Interviewer: The target is a bacterial putative restriction endonuclease domain-containing protein.

Target sequence: MSTGTVVPLSEYLATSYRPDCEYLDGRILERNVGEWDHSRLQMLMSRYLSNREKQWGILVVVEQRVQVKATRFRVPDISVLTGPPPAGPIIVDPPFLCIDILSPSDRMKEMQDRIDDYLDFGVQYVWLLHPRTRRAFVYTRDAVQEVKDGILGTADPAICVPLSELE

Starting binder: QPSEEDEELRAEEIRELVDFYRYLKEVERELAAIGPDNDDPYARMLRRHYARHRAHFEFMLEGDGLTEAEVEALQ

A model of the two together, with the target as the first chain:
């Protein structure tokens, strides 16, 4: 929930939030704790990807702050990097893939704003998963596709996650 | 026989679809106010955002077996 009060960037950066909050041009956006279906799907996806870090040349992190613009900080559910670890405590280069899992409290405007932030920043792939319906969508800069064959994927690296492995 | 969980999930999907429709109409009004010939960076960005989100909405319509007109009637 937004506080409604403008917070200077320096104050945001100096404050320890529990859990971490997003910062959107002076506004703090709290992140609600996910429900069982959200938490379970996040764990299963993270496990599947992290077990294959060497195979795919990736690093997998959860709930890590990403500075998508000078005054905008997002916290993807899962981020997948193909480059070196960040030099500091906050990711400042676009992850290769960001994964968000819908929560019952999510409004479509907020969801779309997050995806737009990632793609404008230069994230190559965004995966959006609905934990109850199990529907999944893949965004790239210029396209959106719904997953119909039960497989989430990327190219270069060729990541492949069967949805059946996330049950 | 559909369970109560199946009915709740269907209702949730419909609420999400209506919420998305409302958001898309808000963006469409902004695009209309900007005009089709405005080519500044903000206008180009907004059109790119809208195109992706419109595509997602169309997948949701297909999956739910609804038309946009039916969604409009539900709001």
């Amino acid at each position: 929930m937004s506080t409604g009060t403008v917070v200077p960037l320096s104050e945001y950066l100096a404050t320890s939030y529990r859990p971490d909050c997003e910062y959107l041009d002076g506004r703090i956006l709290e992140r609600n704790v996910g429900e069982w279906d959200h938490s379970r799907l996040q764990m299963l996806m993270s496990r599947y990807l992290s077990n294959r870090e060497k195979q795919w040349g990736i690093l997998v992190v959860v709930e890590q702050r990403v500075q998508v613009k000078a005054t905008r900080f997002r916290v993807p559910d899962i981020s997948v990097l193909t480059g070196p670890p960040p030099a500091g405590p906050i990711i400042v280069d676009p992850p290769f893939l960001c994964i968000d899992i819908l929560s019952p409290s999510d409004r479509m405007k907020e969801m779309q704003d997050r995806i737009d932030d990632y793609l404008d920043f230069g994230v190559q792939y965004v995966w959006l998963l609905h934990p109850r319906t199990r529907r999944a969508f893949v965004y790239t800069r210029d396209a959106v596709q719904e997953v119909k064959d039960g497989i989430l994927g990327t190219a270069d690296p060729a990541i492949c996650v069967p949805l059946s492995e996330l049950e | 026989q559909p369970s109560e969980e199946d009915e709740e999930l269907r209702a949730e999907e419909i609420r999400e679809l209506v919420d998305f429709y409302r958001y898309l109409k808000e963006v469409e009004r902004e695009l209309a106010a900007i005009g089709p010939d405005n080519d500044d960076p903000y206008a180009r960005m907004l059109r790119r955002h809208y195109a992706r989100h419109r595509a997602h909405f169309e997948f949701m319509l297909e999956g739910d077996g609804l038309t946009e007109a039916e969604v409009e009637a539900l709001q």

Designer: All structures and outcomes here are model predictions, untested by experiment.

Interviewer: The first design changes the binder's E to N at position 5, E to Q at 16, H to S at 53 and H to R at 56. What happens?

Designer: E5 grazes target R132, E16 hydrogen-bonds to target H130, H53 to target Q112 and D116, and H56 to target Y139. Predicted binding is greatly reduced. S53 and R56 bond to Q112, but the other three bonds disappear, which may explain the loss.

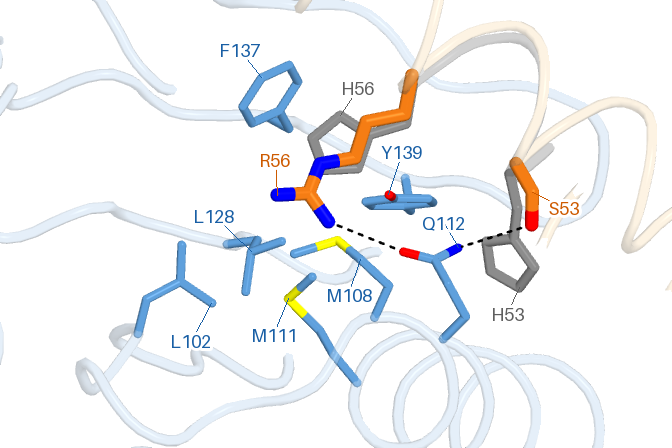
H to R at 56 and H to S at 53, old side chains gray and new orange, with target residues including Q112 and Y139 blue. These views use one predicted model apiece and draw its polar contacts as dashes; only those that persist from model to model count as bonds in the text.

Interviewer: What about E to P at position 5, E to K at 8, D to L at 19 and F to Y at 20?

Designer: Both glutamates skim target R132, D19 forms a salt bridge with target R107, and F20 rests against target M108 and Q112. Predicted binding is sharply reduced, with no reliable placement of the binder. Leucine cannot keep that bridge, and proline may disturb the first helix.

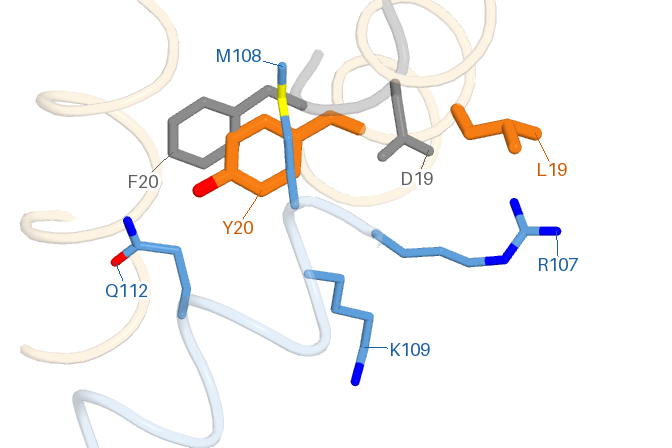
F to Y at 20 and D to L at 19, with target R107, M108 and Q112.

Interviewer: And Y to H at position 23 with F to M at 59?

Designer: Y23 lies against target K109 and Q112, and F59 against target F137, Q145 and E146. Here predicted binding is reduced. H23 loses Q112, while M59 trades E146 for target V144 and loses a backbone bond to target R135. Either change could contribute.

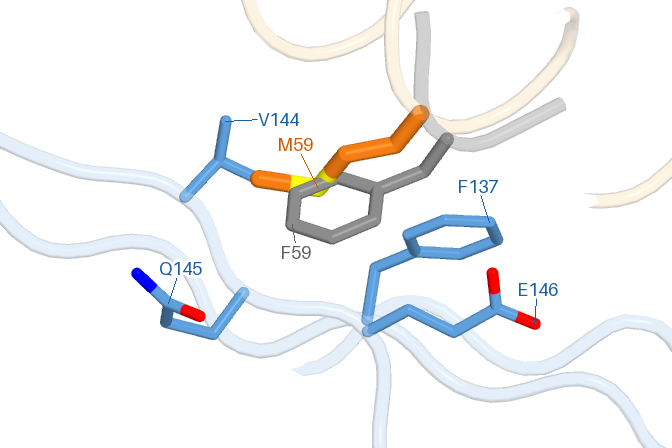
F to M at 59, with target F137, V144, Q145 and E146.

Interviewer: D to I at position 19 and F to L at 20?

Designer: The originals cover target R107, M108 and Q112. Predicted binding is strongly reduced, and no dependable complex emerges. Losing the charge pair and the ring together probably leaves this patch poorly matched.

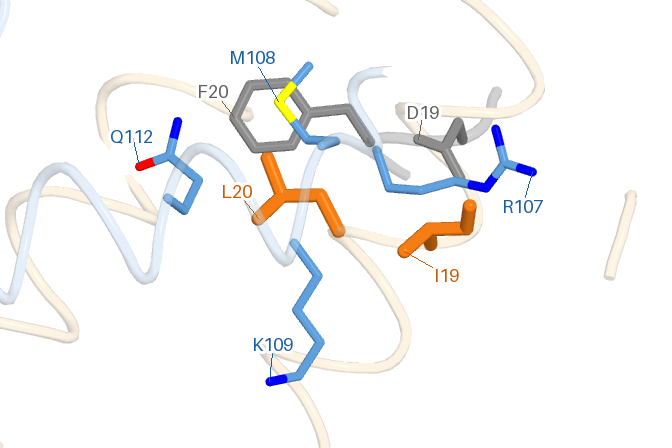
F to L at 20 and D to I at 19, with target R107, M108 and Q112.

Interviewer: How about E to Q at position 12 and M to W at 60?

Designer: E12 pairs with target R132, while M60 just brushes target R135 and F137. Predicted binding is much reduced. W60 reaches target M108, but the salt bridge goes. The missing charge or the added bulk could be responsible.

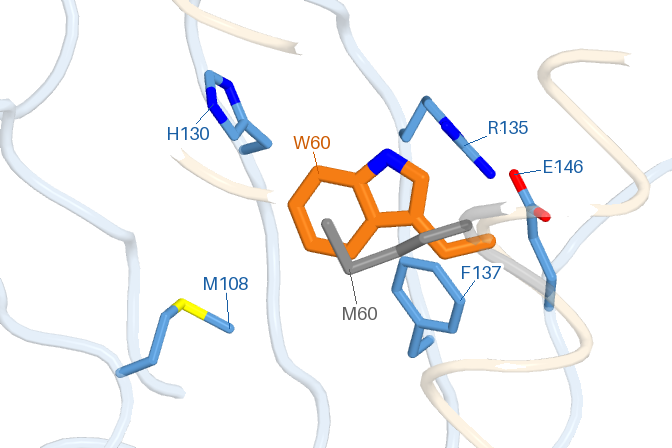
M to W at 60, with target M108, R135 and F137.

Interviewer: Take E to I at position 16, H to S at 53, H to F at 56 and F to N at 59.

Designer: On the target, E16 contacts M108 and H130, H53 contacts Q112 and D116, and H56 and F59 share F137. Predicted binding is essentially unchanged. F56 nestles among target M111, L128, F137 and Y139, and N59 bonds to the target backbone at V144 and E146. These gains may offset lost hydrogen bonds.

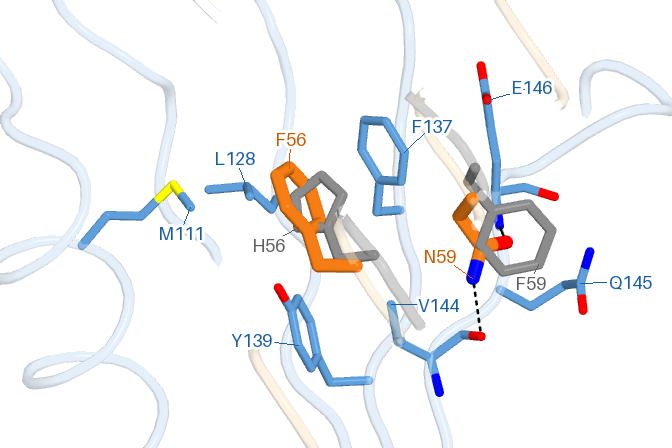
H to F at 56 and F to N at 59, with target L128, F137 and V144.

Interviewer: L to G at position 9, D to L at 19, R to Y at 48 and R to K at 52?

Designer: L9 touches target R132, while D19, R48 and R52 pair with target R107, D120 and D116 respectively. Predicted binding is greatly reduced. The arrangement is too uncertain to read, though removing complementary charges is a plausible cause.

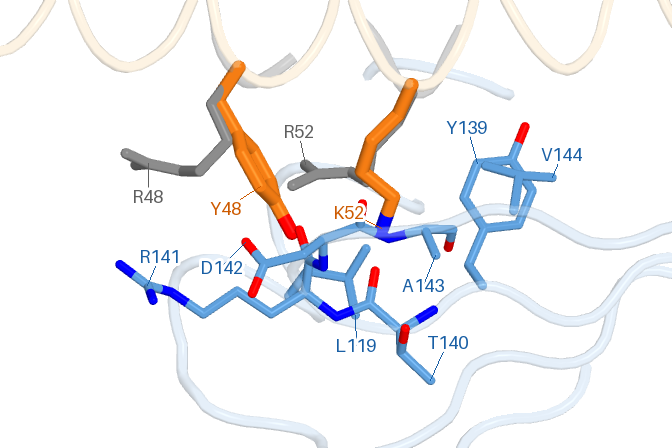
R to K at 52 and R to Y at 48, overlaid on the parent's pose, with target L119, Y139 and R141.

Interviewer: What of D to M at position 19, H to P at 49, R to Y at 52 and F to R at 59?

Designer: D19 meets target R107, H49 and R52 both engage target D116, and F59 covers target F137. Predicted binding is severely reduced, without a trustworthy pose. Proline probably disrupts the second helix, on top of the lost charge pairs.

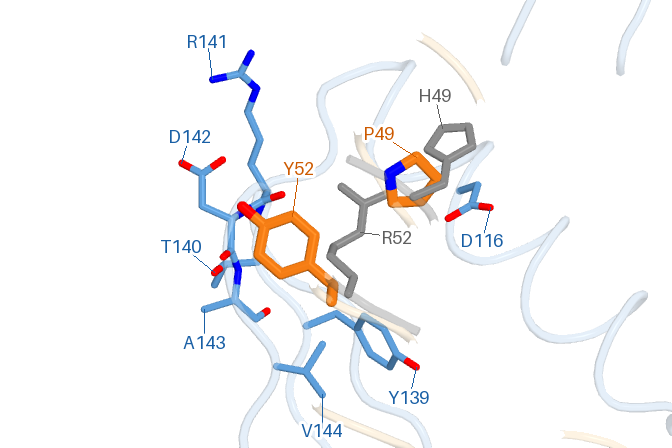
R to Y at 52 and H to P at 49, overlaid on the parent's pose, with target D116 and Y139.

Interviewer: E to W at position 8 and H to F at 53?

Designer: E8 hardly reaches target R132, and H53 hydrogen-bonds to target Q112 and D116. This design has reduced predicted binding. Both new rings pack against those same partners, but phenylalanine offers no hydrogen bond, which may suit that polar spot poorly.

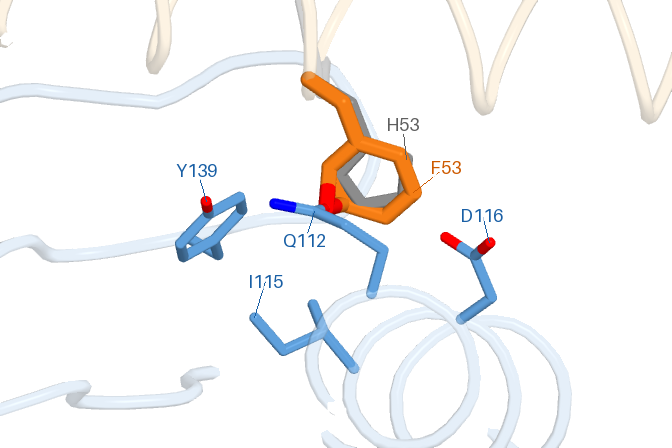
H to F at 53, with target Q112 and D116.

Interviewer: Consider F to M at position 20, Y to E at 23, R to Y at 52 and M to E at 60.

Designer: F20 and Y23 share target Q112, R52 bridges to target D116, and M60 grazes target F137. Predicted binding is heavily reduced. No reliable contacts are available to explain it, but lost packing and a lost salt bridge are candidates.

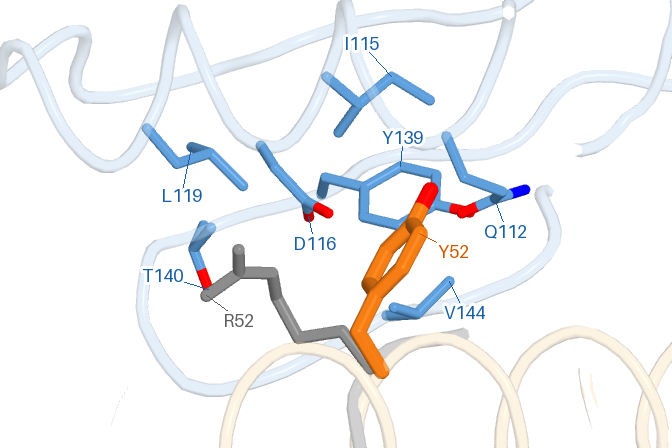
R to Y at 52, overlaid on the parent's pose, with target D116, L119 and Y139.

Interviewer: D to V at position 19, R to Q at 52, H to V at 53 and F to N at 59?

Designer: D19 pairs with target R107, R52 and H53 hold target D116, and F59 lies on target F137. Predicted binding is reduced by a wide margin. N59 again bonds to the target backbone, apparently too little to replace the vanished links to R107 and D116.

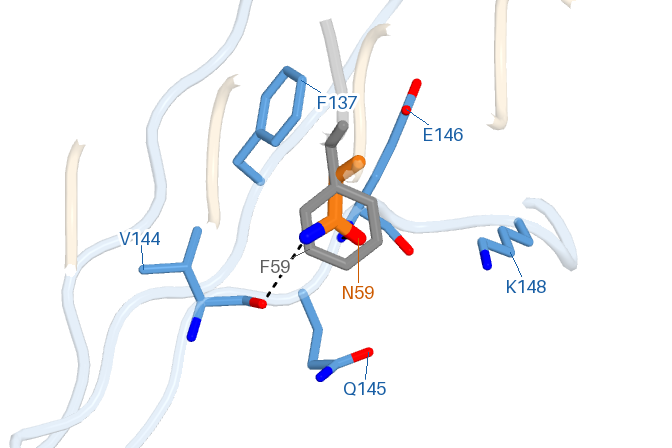
F to N at 59, with target F137, V144 and E146.

Interviewer: And F to M at position 59 with M to N at 60?

Designer: F59 covers target F137, Q145 and E146, while M60 skims target R135. Predicted binding is improved, and this becomes the parent sequence. M59 keeps the old contacts and adds target V144, and N60 hydrogen-bonds to R135. A flexible side chain with a polar neighbour may fit these strands better, though neither earns the credit alone.

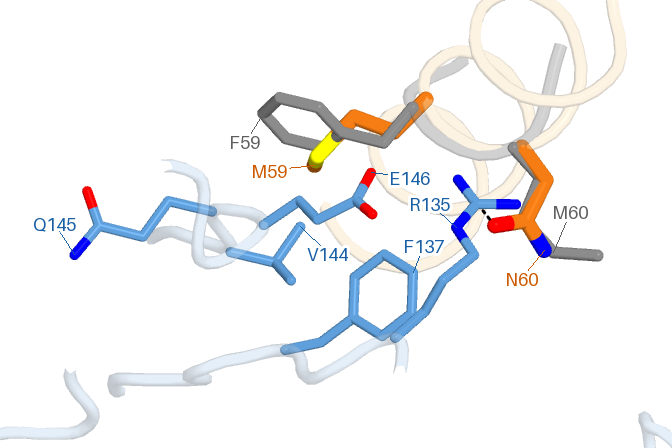
F to M at 59 and M to N at 60, with target R135, F137 and V144.

Interviewer: L to F at position 9, D to S at 40, A to R at 51 and H to Y at 56?

Designer: L9 touches target R132 and T133, D40 and A51 have no lasting contact, and H56 bonds to target Q112 and Y139. With improved predicted binding, all four changes enter the parent sequence. F9 keeps the same partners, and S40 and R51 stay unengaged. Y56 packs among target M108, Q112, L128 and F137 and bonds to target H130. Its ring and hydroxyl plausibly suit this partly polar pocket, although new salt bridges, binder D6 to target R132 and binder E16 to target R107, may also help.

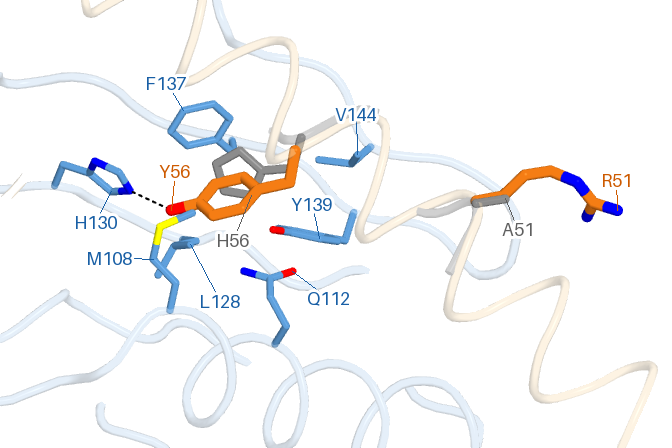
H to Y at 56 and A to R at 51, with target M108, L128, H130 and F137.

Interviewer: What about A to E at position 11, F to L at 20, Y to F at 56 and G to A at 63?

Designer: A11 has no stable partner, F20 covers target M108, K109 and Q112, Y56 bonds to target H130, and G63 grazes target R135. Predicted binding is sharply reduced. L20 keeps only Q112, and F56 cannot make the H130 bond. Both losses may matter.

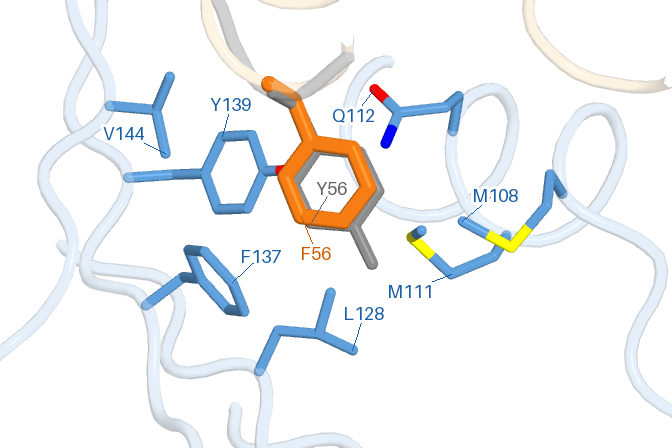
Y to F at 56, with target M108, M111, L128 and F137.

Interviewer: F to D at position 9, R to H at 48, A to Y at 55 and Y to Q at 56?

Designer: On the target, F9 touches R132, R48 pairs with D120, A55 brushes V144 and Y56 sits by L128. Predicted binding is greatly reduced, leaving the binder's placement uncertain. Removing two packing rings and a salt bridge probably contributes.

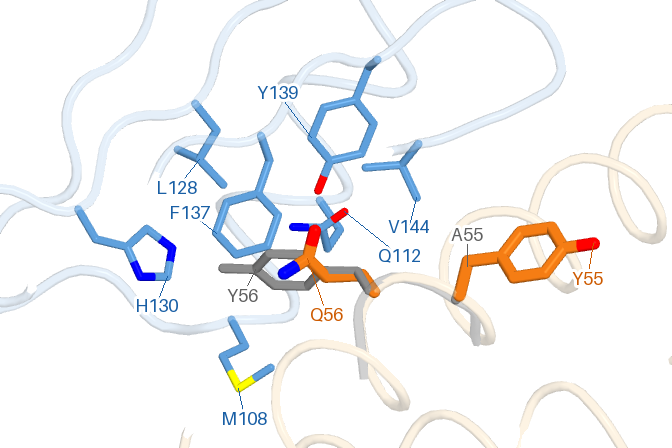
Y to Q at 56 and A to Y at 55, overlaid on the parent's pose, with target L128, H130 and V144.

Interviewer: F to L at position 20 with Y to H at 23?

Designer: F20 spans target M108, K109 and Q112, and Y23 touches K109. The result is strongly reduced predicted binding. H23 gains a bond to Q112, but L20 retains only M108, suggesting that leucine covers this patch too thinly.

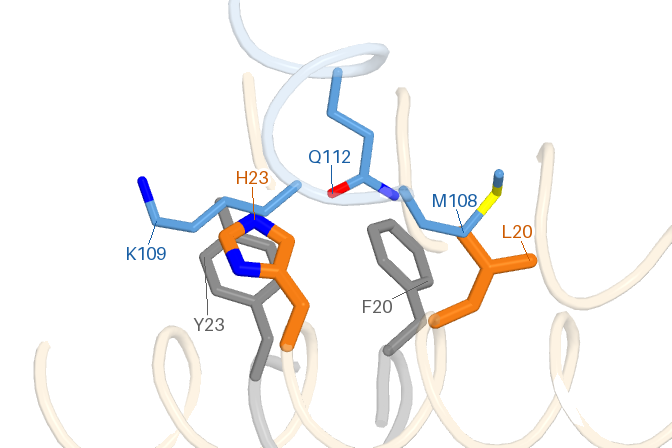
F to L at 20 and Y to H at 23, with target M108, K109 and Q112.

Interviewer: P to M at position 2, F to L at 9, R to A at 51 and N to M at 60?

Designer: P2 and R51 lack stable partners, F9 rests on target R132 and T133, and N60 now only brushes the target. Predicted binding is about unchanged, so the parent sequence stays. L9 loosens its contact while M60 settles against target H130 and F137, possibly an even trade.

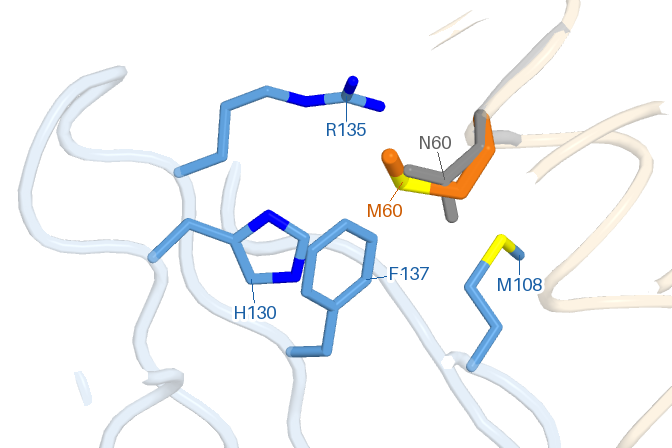
N to M at 60, with target H130 and F137.

Interviewer: E to D at position 5 and Y to H at 23?

Designer: E5 now pairs with target R132, and Y23 lies on target K109. This leaves predicted binding roughly unchanged. D5 loses the bridge, and H23 keeps K109. Since H23 is tolerated here, L20 is the likelier cause of the loss when those two appear together.

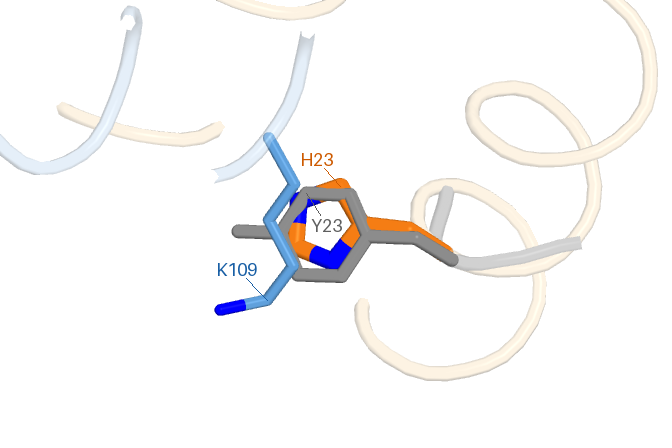
Y to H at 23, with target K109.

Interviewer: Which design is best overall?

Designer: The one carrying F9, S40, R51, Y56, M59 and N60, whose predicted binding is greatly improved over the start: QPSEEDEEFRAEEIRELVDFYRYLKEVERELAAIGPDNDSPYARMLRRHYRRHRAYFEMNLEGDGLTEAEVEALQ

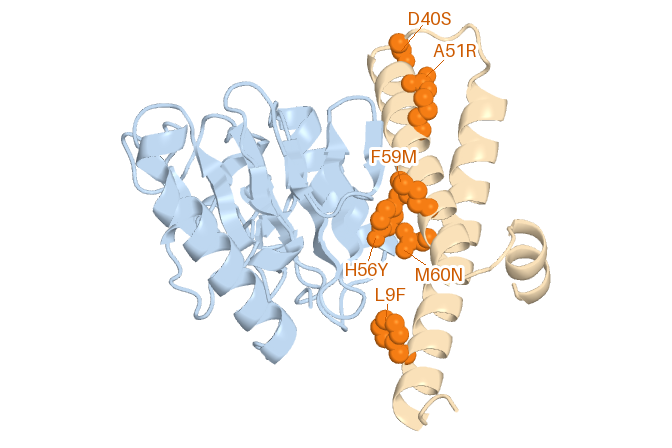
The final complex, target pale blue and binder pale orange, with side chains that differ from the start as orange spheres.

Interviewer: What does this target want from a binder?

Designer: On the first helix, the predictions favor phenylalanine at 20 against target M108, K109 and Q112, and acidic residues at 16 and 19 near target R107. On the second, they favor R48, H49, R52 and H53, offering positive charge or hydrogen bonds to target D116 and D120. Position 56 suits an aromatic ring beside target L128 and F137, with tyrosine also bonding to target H130, and M59 paired with N60 suits the neighbouring strands. Positions 5, 9, 23 and 51 tolerate some variation.

The predictions argue against replacing D19, F20 or R52, and against proline in the helices, though all these lessons come from changes made in combination.